The target was the BRCT domain of the DNA ligase from Nautilia profundicola: VQKTPFTGKTVVLTGTMSKPRSEIKKMLEDMGAKVSSSVSKKTDFVIYGEDAGSKYDKAKKLGVNLLSEDDMWKMLKEGK

The starting binder was a 118-residue nanobody: QVQLVESGGGLVQAGGSLRLSCAASGSTSGIDNMGWYRQAPGKERELVAAIWGGRDLTYYADSVKGRFTISRDNAKNTVYLQMNSLKPEDTAVYYCAADAATRYGKYWGQGTQVTVSS

The site considered here spanned strand residues such as Phe45, Tyr48 and Leu66, helical residues such as Tyr56, Lys60 and Asp71, and the neighbouring loops of the target. Residues were numbered sequentially along each chain, without an antibody numbering scheme, and all mutations were in the binder. Both the structures and the changes in binding were computed, not measured. The starting design, which served as the first running best, could not be placed reliably on the target.

## Variant 1

With glycine 54 to arginine, arginine 55 to glycine and leucine 57 to isoleucine in CDR2, plus aspartate 99 to glutamine in CDR3, the binder's predicted hold on the target was essentially unchanged. The mutations shifted a positive charge along CDR2 and removed a negative one from CDR3, but the pose stayed uncertain. The starting design was kept.

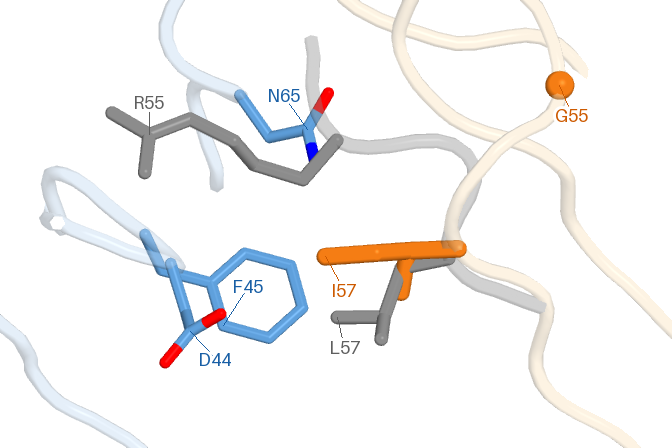
Arginine 55 to glycine and leucine 57 to isoleucine near target Asp44, Phe45 and Asn65, with the old binder overlaid on the new pose (old side chains gray, new ones orange, target residues blue). Dashes in these pictures mark polar contacts in a single prediction; the text goes by what most predictions agree on, which may be fewer bonds.

## Variant 2

For tyrosine 104 to leucine and lysine 106 to arginine, both in CDR3, the model indicated impaired binding. An aromatic ring was lost and the positive charge retained, but without a dependable pose neither change could be tied to a contact. Both were discarded.

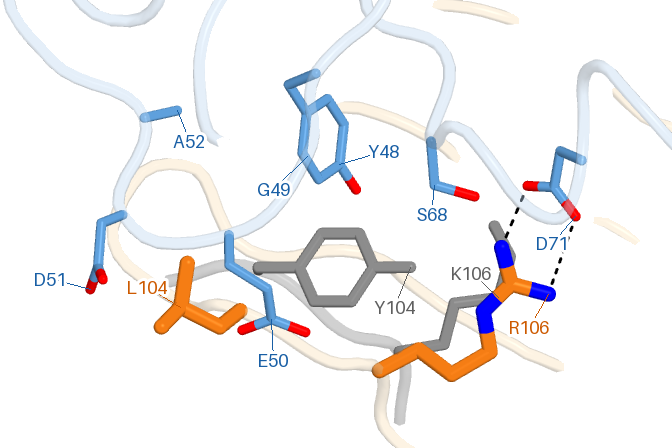
Tyrosine 104 to leucine and lysine 106 to arginine near target Tyr48, Ala52 and Asp71.

## Variant 3

Asparagine 33 to valine in CDR1 gave a loss in predicted affinity and was dropped. Valine lacks the hydrogen-bonding amide of asparagine, which may have mattered, although neither design was docked well enough to show a partner.

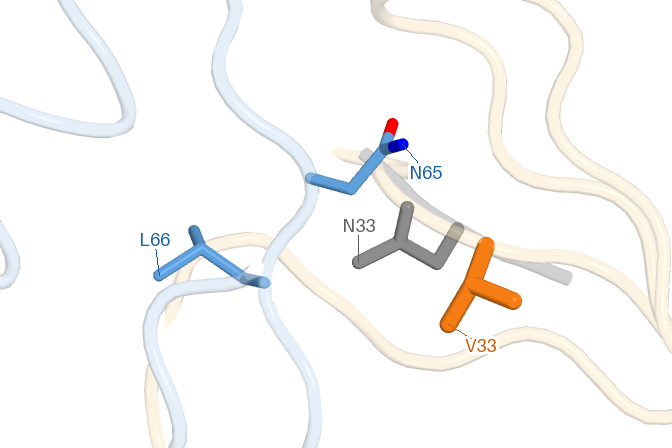
Asparagine 33 to valine near target Asn65 and Leu66.

## Variant 4

The CDR2 variant combining glycine 54 to aspartate, arginine 55 to tyrosine, leucine 57 to valine and tyrosine 59 to histidine was predicted to perform worse than the running best. The loop became more negative, but no reliable contacts were available to explain the result. None of the mutations was kept.

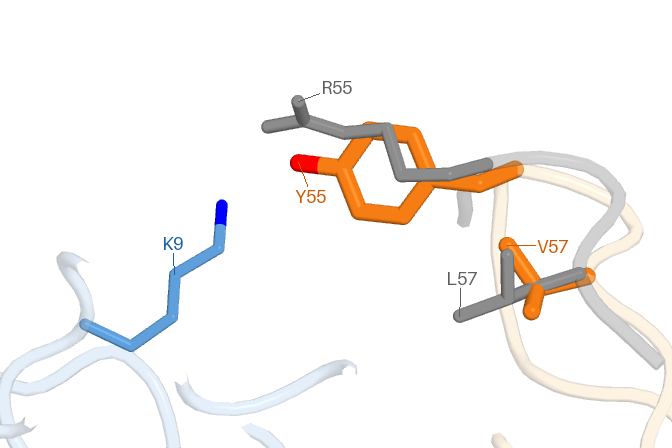
Arginine 55 to tyrosine and leucine 57 to valine near target Lys9, with the old binder overlaid on the new pose.

## Variant 5

Serine 29 to glycine, tyrosine 59 to serine, alanine 100 to serine and threonine 102 to isoleucine together proved unfavourable for modelled binding. They touched all three CDRs and the placement remained unresolved, so the cause could not be located. The set was rejected.

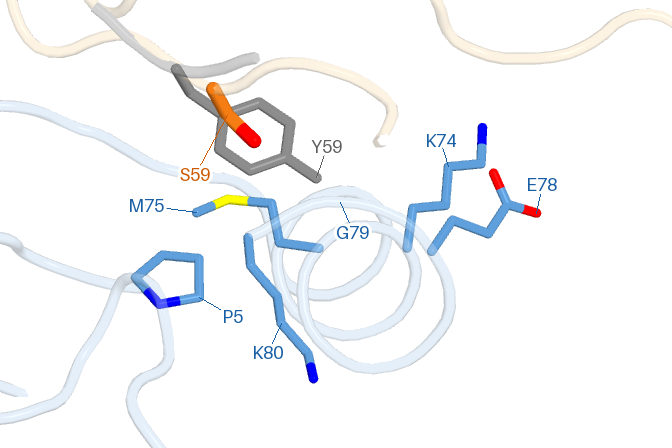
Tyrosine 59 to serine near target Pro5, Met75 and Gly79.

## Variant 6

With threonine 102 to aspartate in CDR3, the predicted hold stayed about the same. The added negative charge did not settle the binder on the target, and the starting design remained the running best.

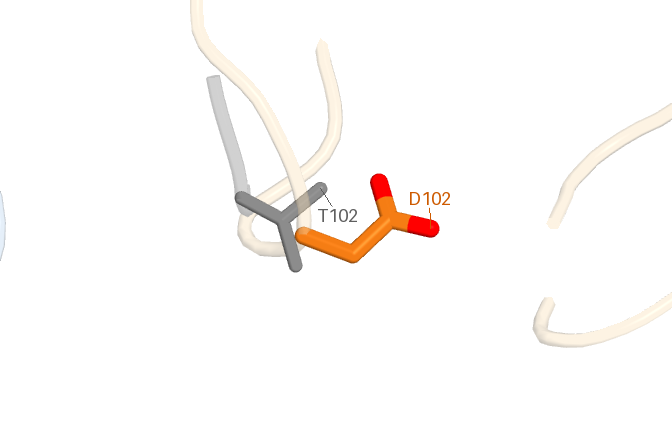
Threonine 102 to aspartate, with no target residue close enough to draw.

## Variant 7

For aspartate 32 to asparagine in CDR1, combined with threonine 102 to aspartate, the model indicated improved binding. A well-defined pose appeared, in which Asn32 hydrogen-bonded to the backbone of target Val64 and Leu66 and lay against target Asn65 and Leu66. Asp102 had no persistent partner.

Because variant 6 differed only at position 32, the comparison pointed to the asparagine, at least alongside Asp102. Its amide can both donate and accept hydrogen bonds, whereas a carboxylate only accepts, which probably made it the better match for exposed backbone. Both mutations were carried forward.

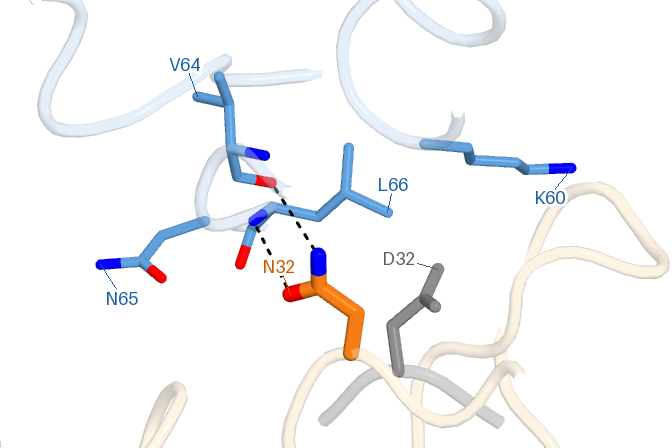
Aspartate 32 to asparagine near target Val64, Asn65 and Leu66.

## Variant 8

Asparagine 32 to proline, leucine 57 to arginine, arginine 103 to asparagine and tyrosine 104 to aspartate gave a large loss in predicted affinity. The binder no longer docked reliably. Proline could not replace the amide of Asn32, and the set also removed the packing of Leu57 on target Phe45 and of Tyr104 on target Ala52 and Tyr56. Any of these losses could have contributed, and the variant was discarded.

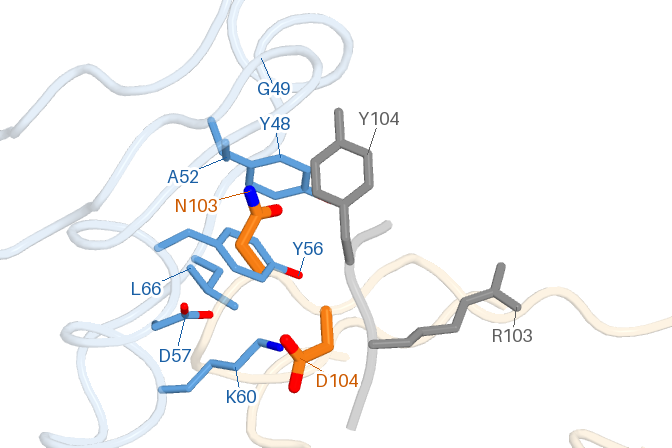
Tyrosine 104 to aspartate and arginine 103 to asparagine, overlaid on the earlier pose near target Tyr48, Ala52 and Tyr56.

## Variant 9

The variant with glycine 54 to lysine and tyrosine 104 to proline was predicted to outperform the running best. Gly54 had made no lasting contact, whereas Lys54 hydrogen-bonded to the backbone of target Lys41 and, through its own backbone, to target Asn65. Pro104 gave up the tyrosine's hydrogen bond to the backbone of target Asp51, but kept the packing on target Ala52 and Tyr56 and added Tyr48. Binder Tyr59 also came to rest on target Pro5.

Proline rings often pack well against aromatic residues, a plausible benefit here, but the two mutations were not tested separately. Both were kept.

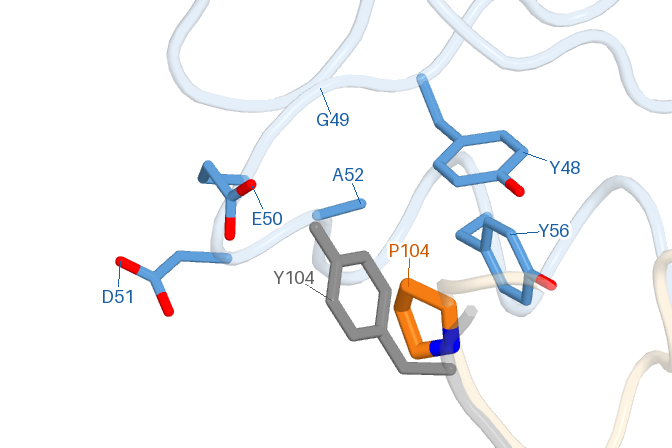
Tyrosine 104 to proline near target Tyr48, Ala52 and Tyr56.

## Variant 10

Alanine 101 to threonine in CDR3 counted against modelled binding. Packing on target Lys60 gave way to a backbone hydrogen bond with that residue, while binder Asn33 lost its bond to the backbone of target Leu66. The β-branched side chain may have nudged the binder away from that strand. Alanine was retained.

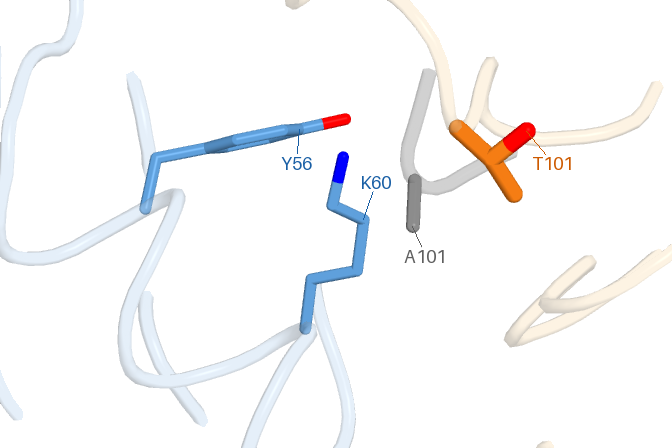
Alanine 101 to threonine near target Tyr56 and Lys60.

## Variant 11

With lysine 106 to leucine in CDR3, the predicted hold loosened sharply. Lys106 had formed a salt bridge with target Asp71, which leucine cannot make, and the pose became uncertain. This single change suggested that the charge pair was an important anchor. Lysine stayed.

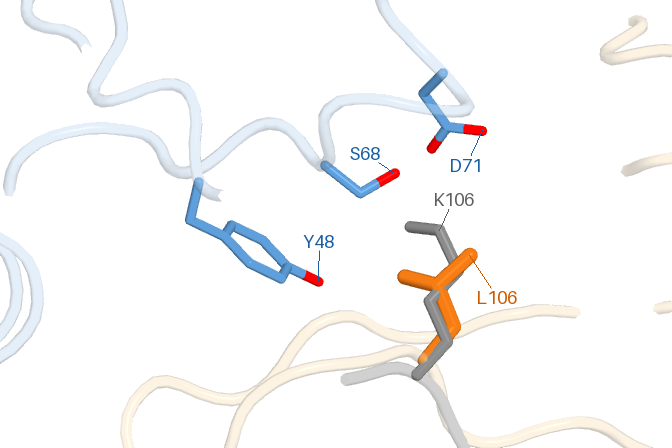
Lysine 106 to leucine, overlaid on the earlier pose near target Tyr48, Ser68 and Asp71.

## Variant 12

For glycine 53 to methionine in CDR2, the model indicated improved binding. Gly53 had only grazed target Asn65, and Met53 made no consistent contact, so direct interactions did not explain the gain. Elsewhere, binder Tyr59 left target Pro5 to pack on target Gly79 and hydrogen-bond to its backbone, and framework Asp62 formed a main-chain hydrogen bond with target Glu78. Methionine may have acted by altering the shape of CDR2. It was carried forward.

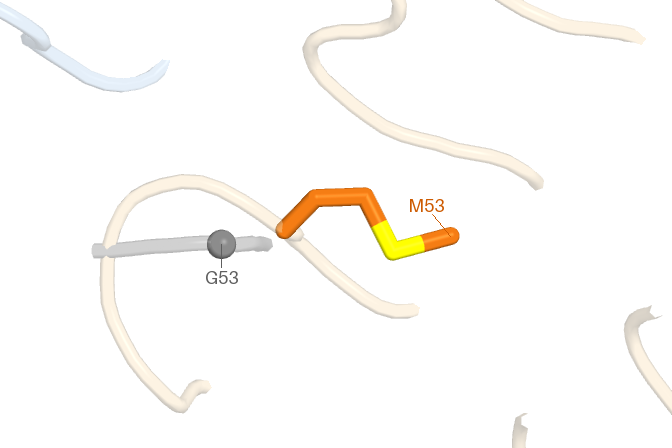
Glycine 53 to methionine, with no target residue close enough to draw.

## Variant 13

Aspartate 99 to glutamine, on its own, gave a loss in predicted affinity. Asp99 had packed on and hydrogen-bonded to target Tyr48, though close to the like charge of target Asp71. Gln99 kept the Tyr48 contacts, removed the charge, and added a hydrogen bond to target Tyr56 and packing on target Leu66. Binder Tyr59 also regained target Pro5.

However, binder Ala100 lost its backbone bond to target Tyr56, and Pro104 left target Ala52. In this background, those shifts in CDR3 may have outweighed the local gains. The mutation was not adopted.

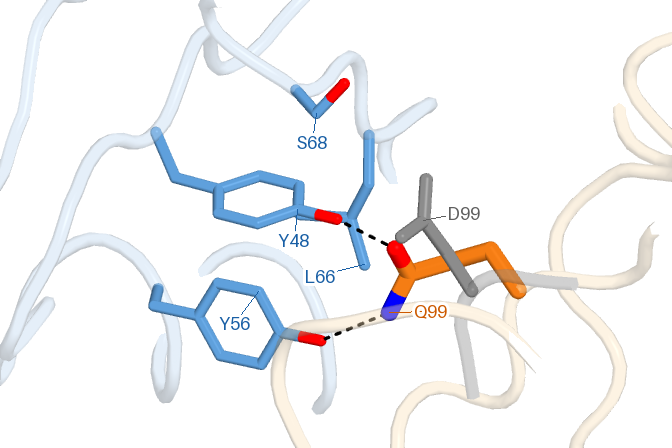
Aspartate 99 to glutamine near target Tyr48, Tyr56 and Leu66.

## Variant 14

The variant with lysine 54 to arginine, arginine 55 to glycine, proline 104 to leucine and glycine 105 to arginine was predicted to perform far worse than the running best. No stable placement remained. Arg55 had hydrogen-bonded to the backbone of target Lys41 and Thr43, which glycine has no side chain to reach. Larger residues at 104 and 105 may also have crowded target Tyr48 and Tyr56. The effects could not be separated, and all were dropped.

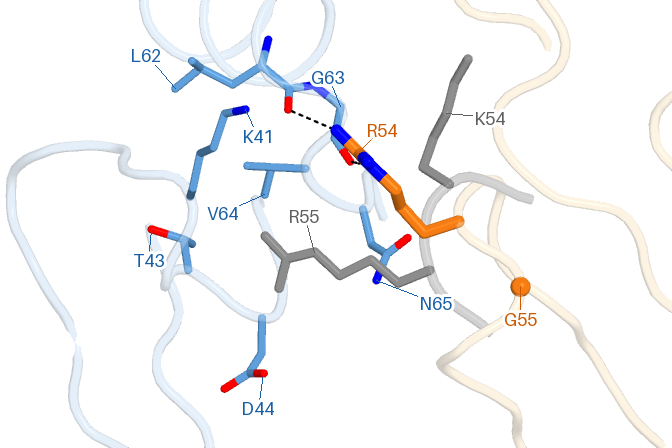
Lysine 54 to arginine and arginine 55 to glycine near target Lys41, Thr43, Gly63 and Asn65.

## Variant 15

Alanine 101 to tryptophan with proline 104 to arginine was about neutral for modelled binding. Trp101 extended the packing on target Lys60 to target Tyr56, Ala59 and Leu66. Arg104 stayed on target Tyr56 and left Tyr48, forming a salt bridge with target Asp57 and a hydrogen bond to the backbone of target Ala52.

Binder Arg55 gained contacts too, but binder Tyr59 and Asp62 lost theirs with target Gly79 and Glu78. Gains and losses apparently cancelled, and the running best was unchanged.

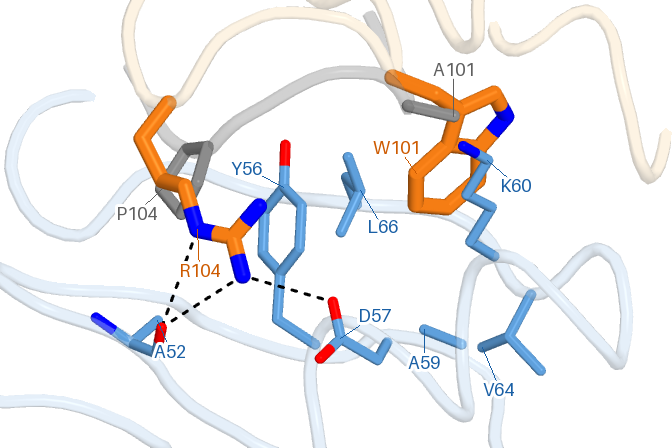
Alanine 101 to tryptophan and proline 104 to arginine near target Tyr56, Asp57, Lys60 and Leu66.

## Variant 16

With alanine 101 to valine and arginine 103 to proline, the predicted hold loosened greatly. Val101 added packing on target Leu66, but Pro103, which has no backbone NH, did not keep the arginine's main-chain bond to target Tyr56. In CDR1, Asn32 lost its contacts with target Val64 and Asn65, and Asn33 its bond to target Leu66. This recalled the β-branched Thr101, although the proline could equally have been responsible. Neither mutation was kept.

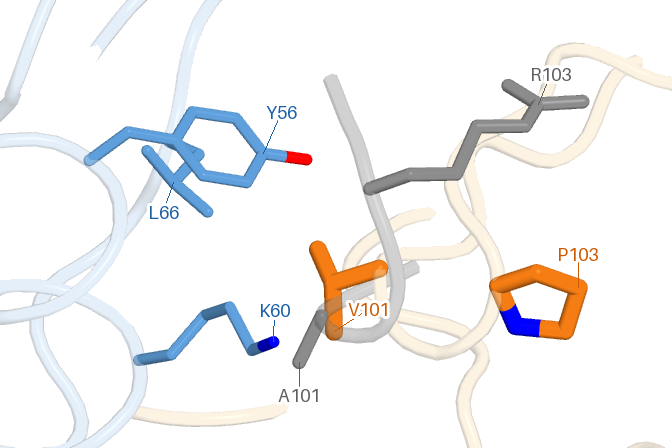
Alanine 101 to valine and arginine 103 to proline near target Tyr56, Lys60 and Leu66.

## Variant 17

For aspartate 99 to tryptophan and lysine 106 to valine, the model indicated severely impaired binding. The salt bridge to target Asp71 was removed and, as with Leu106, the pose became unreliable. That loss may have been sufficient, so the fit of tryptophan beside target Tyr48 remained unknown. The pair was rejected.

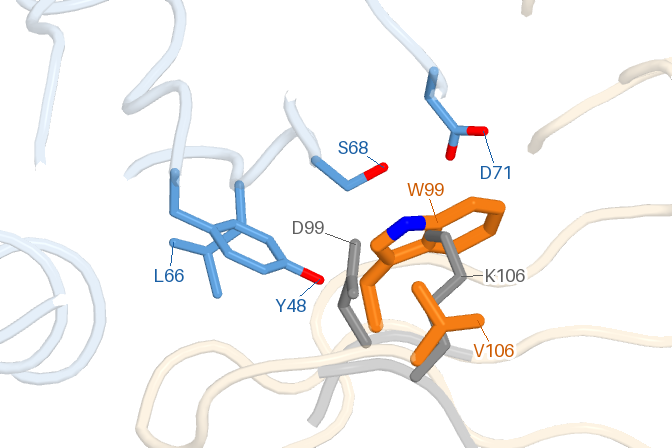
Aspartate 99 to tryptophan and lysine 106 to valine, overlaid on the earlier pose near target Tyr48, Leu66 and Asp71.

## Variant 18

Aspartate 56 to glycine, leucine 57 to isoleucine, aspartate 99 to glutamine and alanine 100 to serine gave a gain in predicted affinity. Position 56 had no regular partner before or after, while Ile57 extended the packing on target Phe45 to target Lys9 and Asp44. Gln99 again engaged target Tyr48, Tyr56 and Leu66, and Ser100 only brushed target Tyr56, where alanine had made a backbone bond.

Binder Arg55 gained packing on target Lys42 and Asp44, and Lys54 a backbone bond to target Asn65. Binder Leu47 left target Asp71, and Pro104 left target Ala52. Since Gln99 alone had been unfavourable, the gain presumably depended on its companions, perhaps through a closer CDR2 fit. All four were kept.

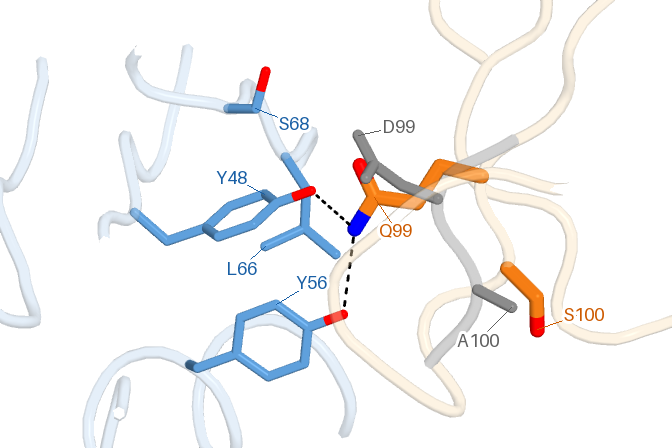
Aspartate 99 to glutamine and alanine 100 to serine near target Tyr48, Tyr56 and Leu66.

## Final design

Variant 18 was the best overall, with a confidently modelled interface and far better predicted binding than the start: QVQLVESGGGLVQAGGSLRLSCAASGSTSGINNMGWYRQAPGKERELVAAIWMKRGITYYADSVKGRFTISRDNAKNTVYLQMNSLKPEDTAVYYCAAQSADRPGKYWGQGTQVTVSS

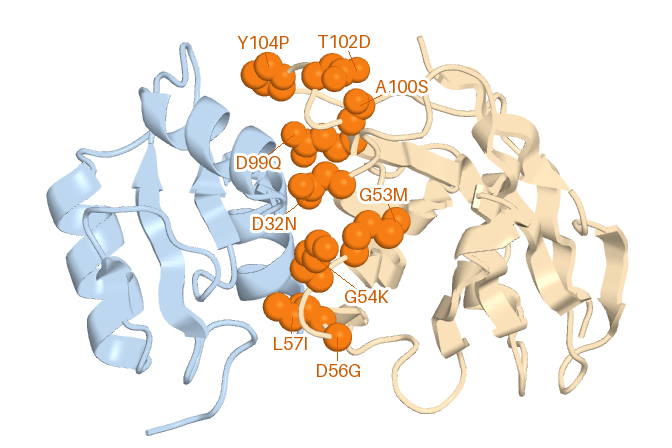
The final complex, with the target in pale blue, the binder in pale orange and side chains that differ from the start as orange spheres.

The predictions favoured amide side chains at binder positions 32 and 33, bonded to the target backbone at Val64 and Leu66, and lysine at 106, paired with target Asp71. Around target Tyr48 and Tyr56, they favoured a CDR3 that combined backbone hydrogen bonds with packing by Pro104 and Gln99, both accepted only alongside other mutations. In the final model, binder Asp102 also paired with target Lys60.

In CDR2, the favoured arrangement had Met53 in an apparently indirect role, basic residues at 54 and 55, and a salt bridge from Arg55 to target Asp44. The hydrophobic Trp52 and Ile57 covered target Phe45, while binder Tyr59 and framework Leu47 packed on target Met75. These packing residues were not tested individually.

The predictions argued against hydrophobic replacements for Asn33 or Lys106, against β-branched residues at 101 and, less certainly, against proline at 32 or 103. Above all, they disfavoured extra local contacts that came at the cost of backbone hydrogen bonds elsewhere in the interface.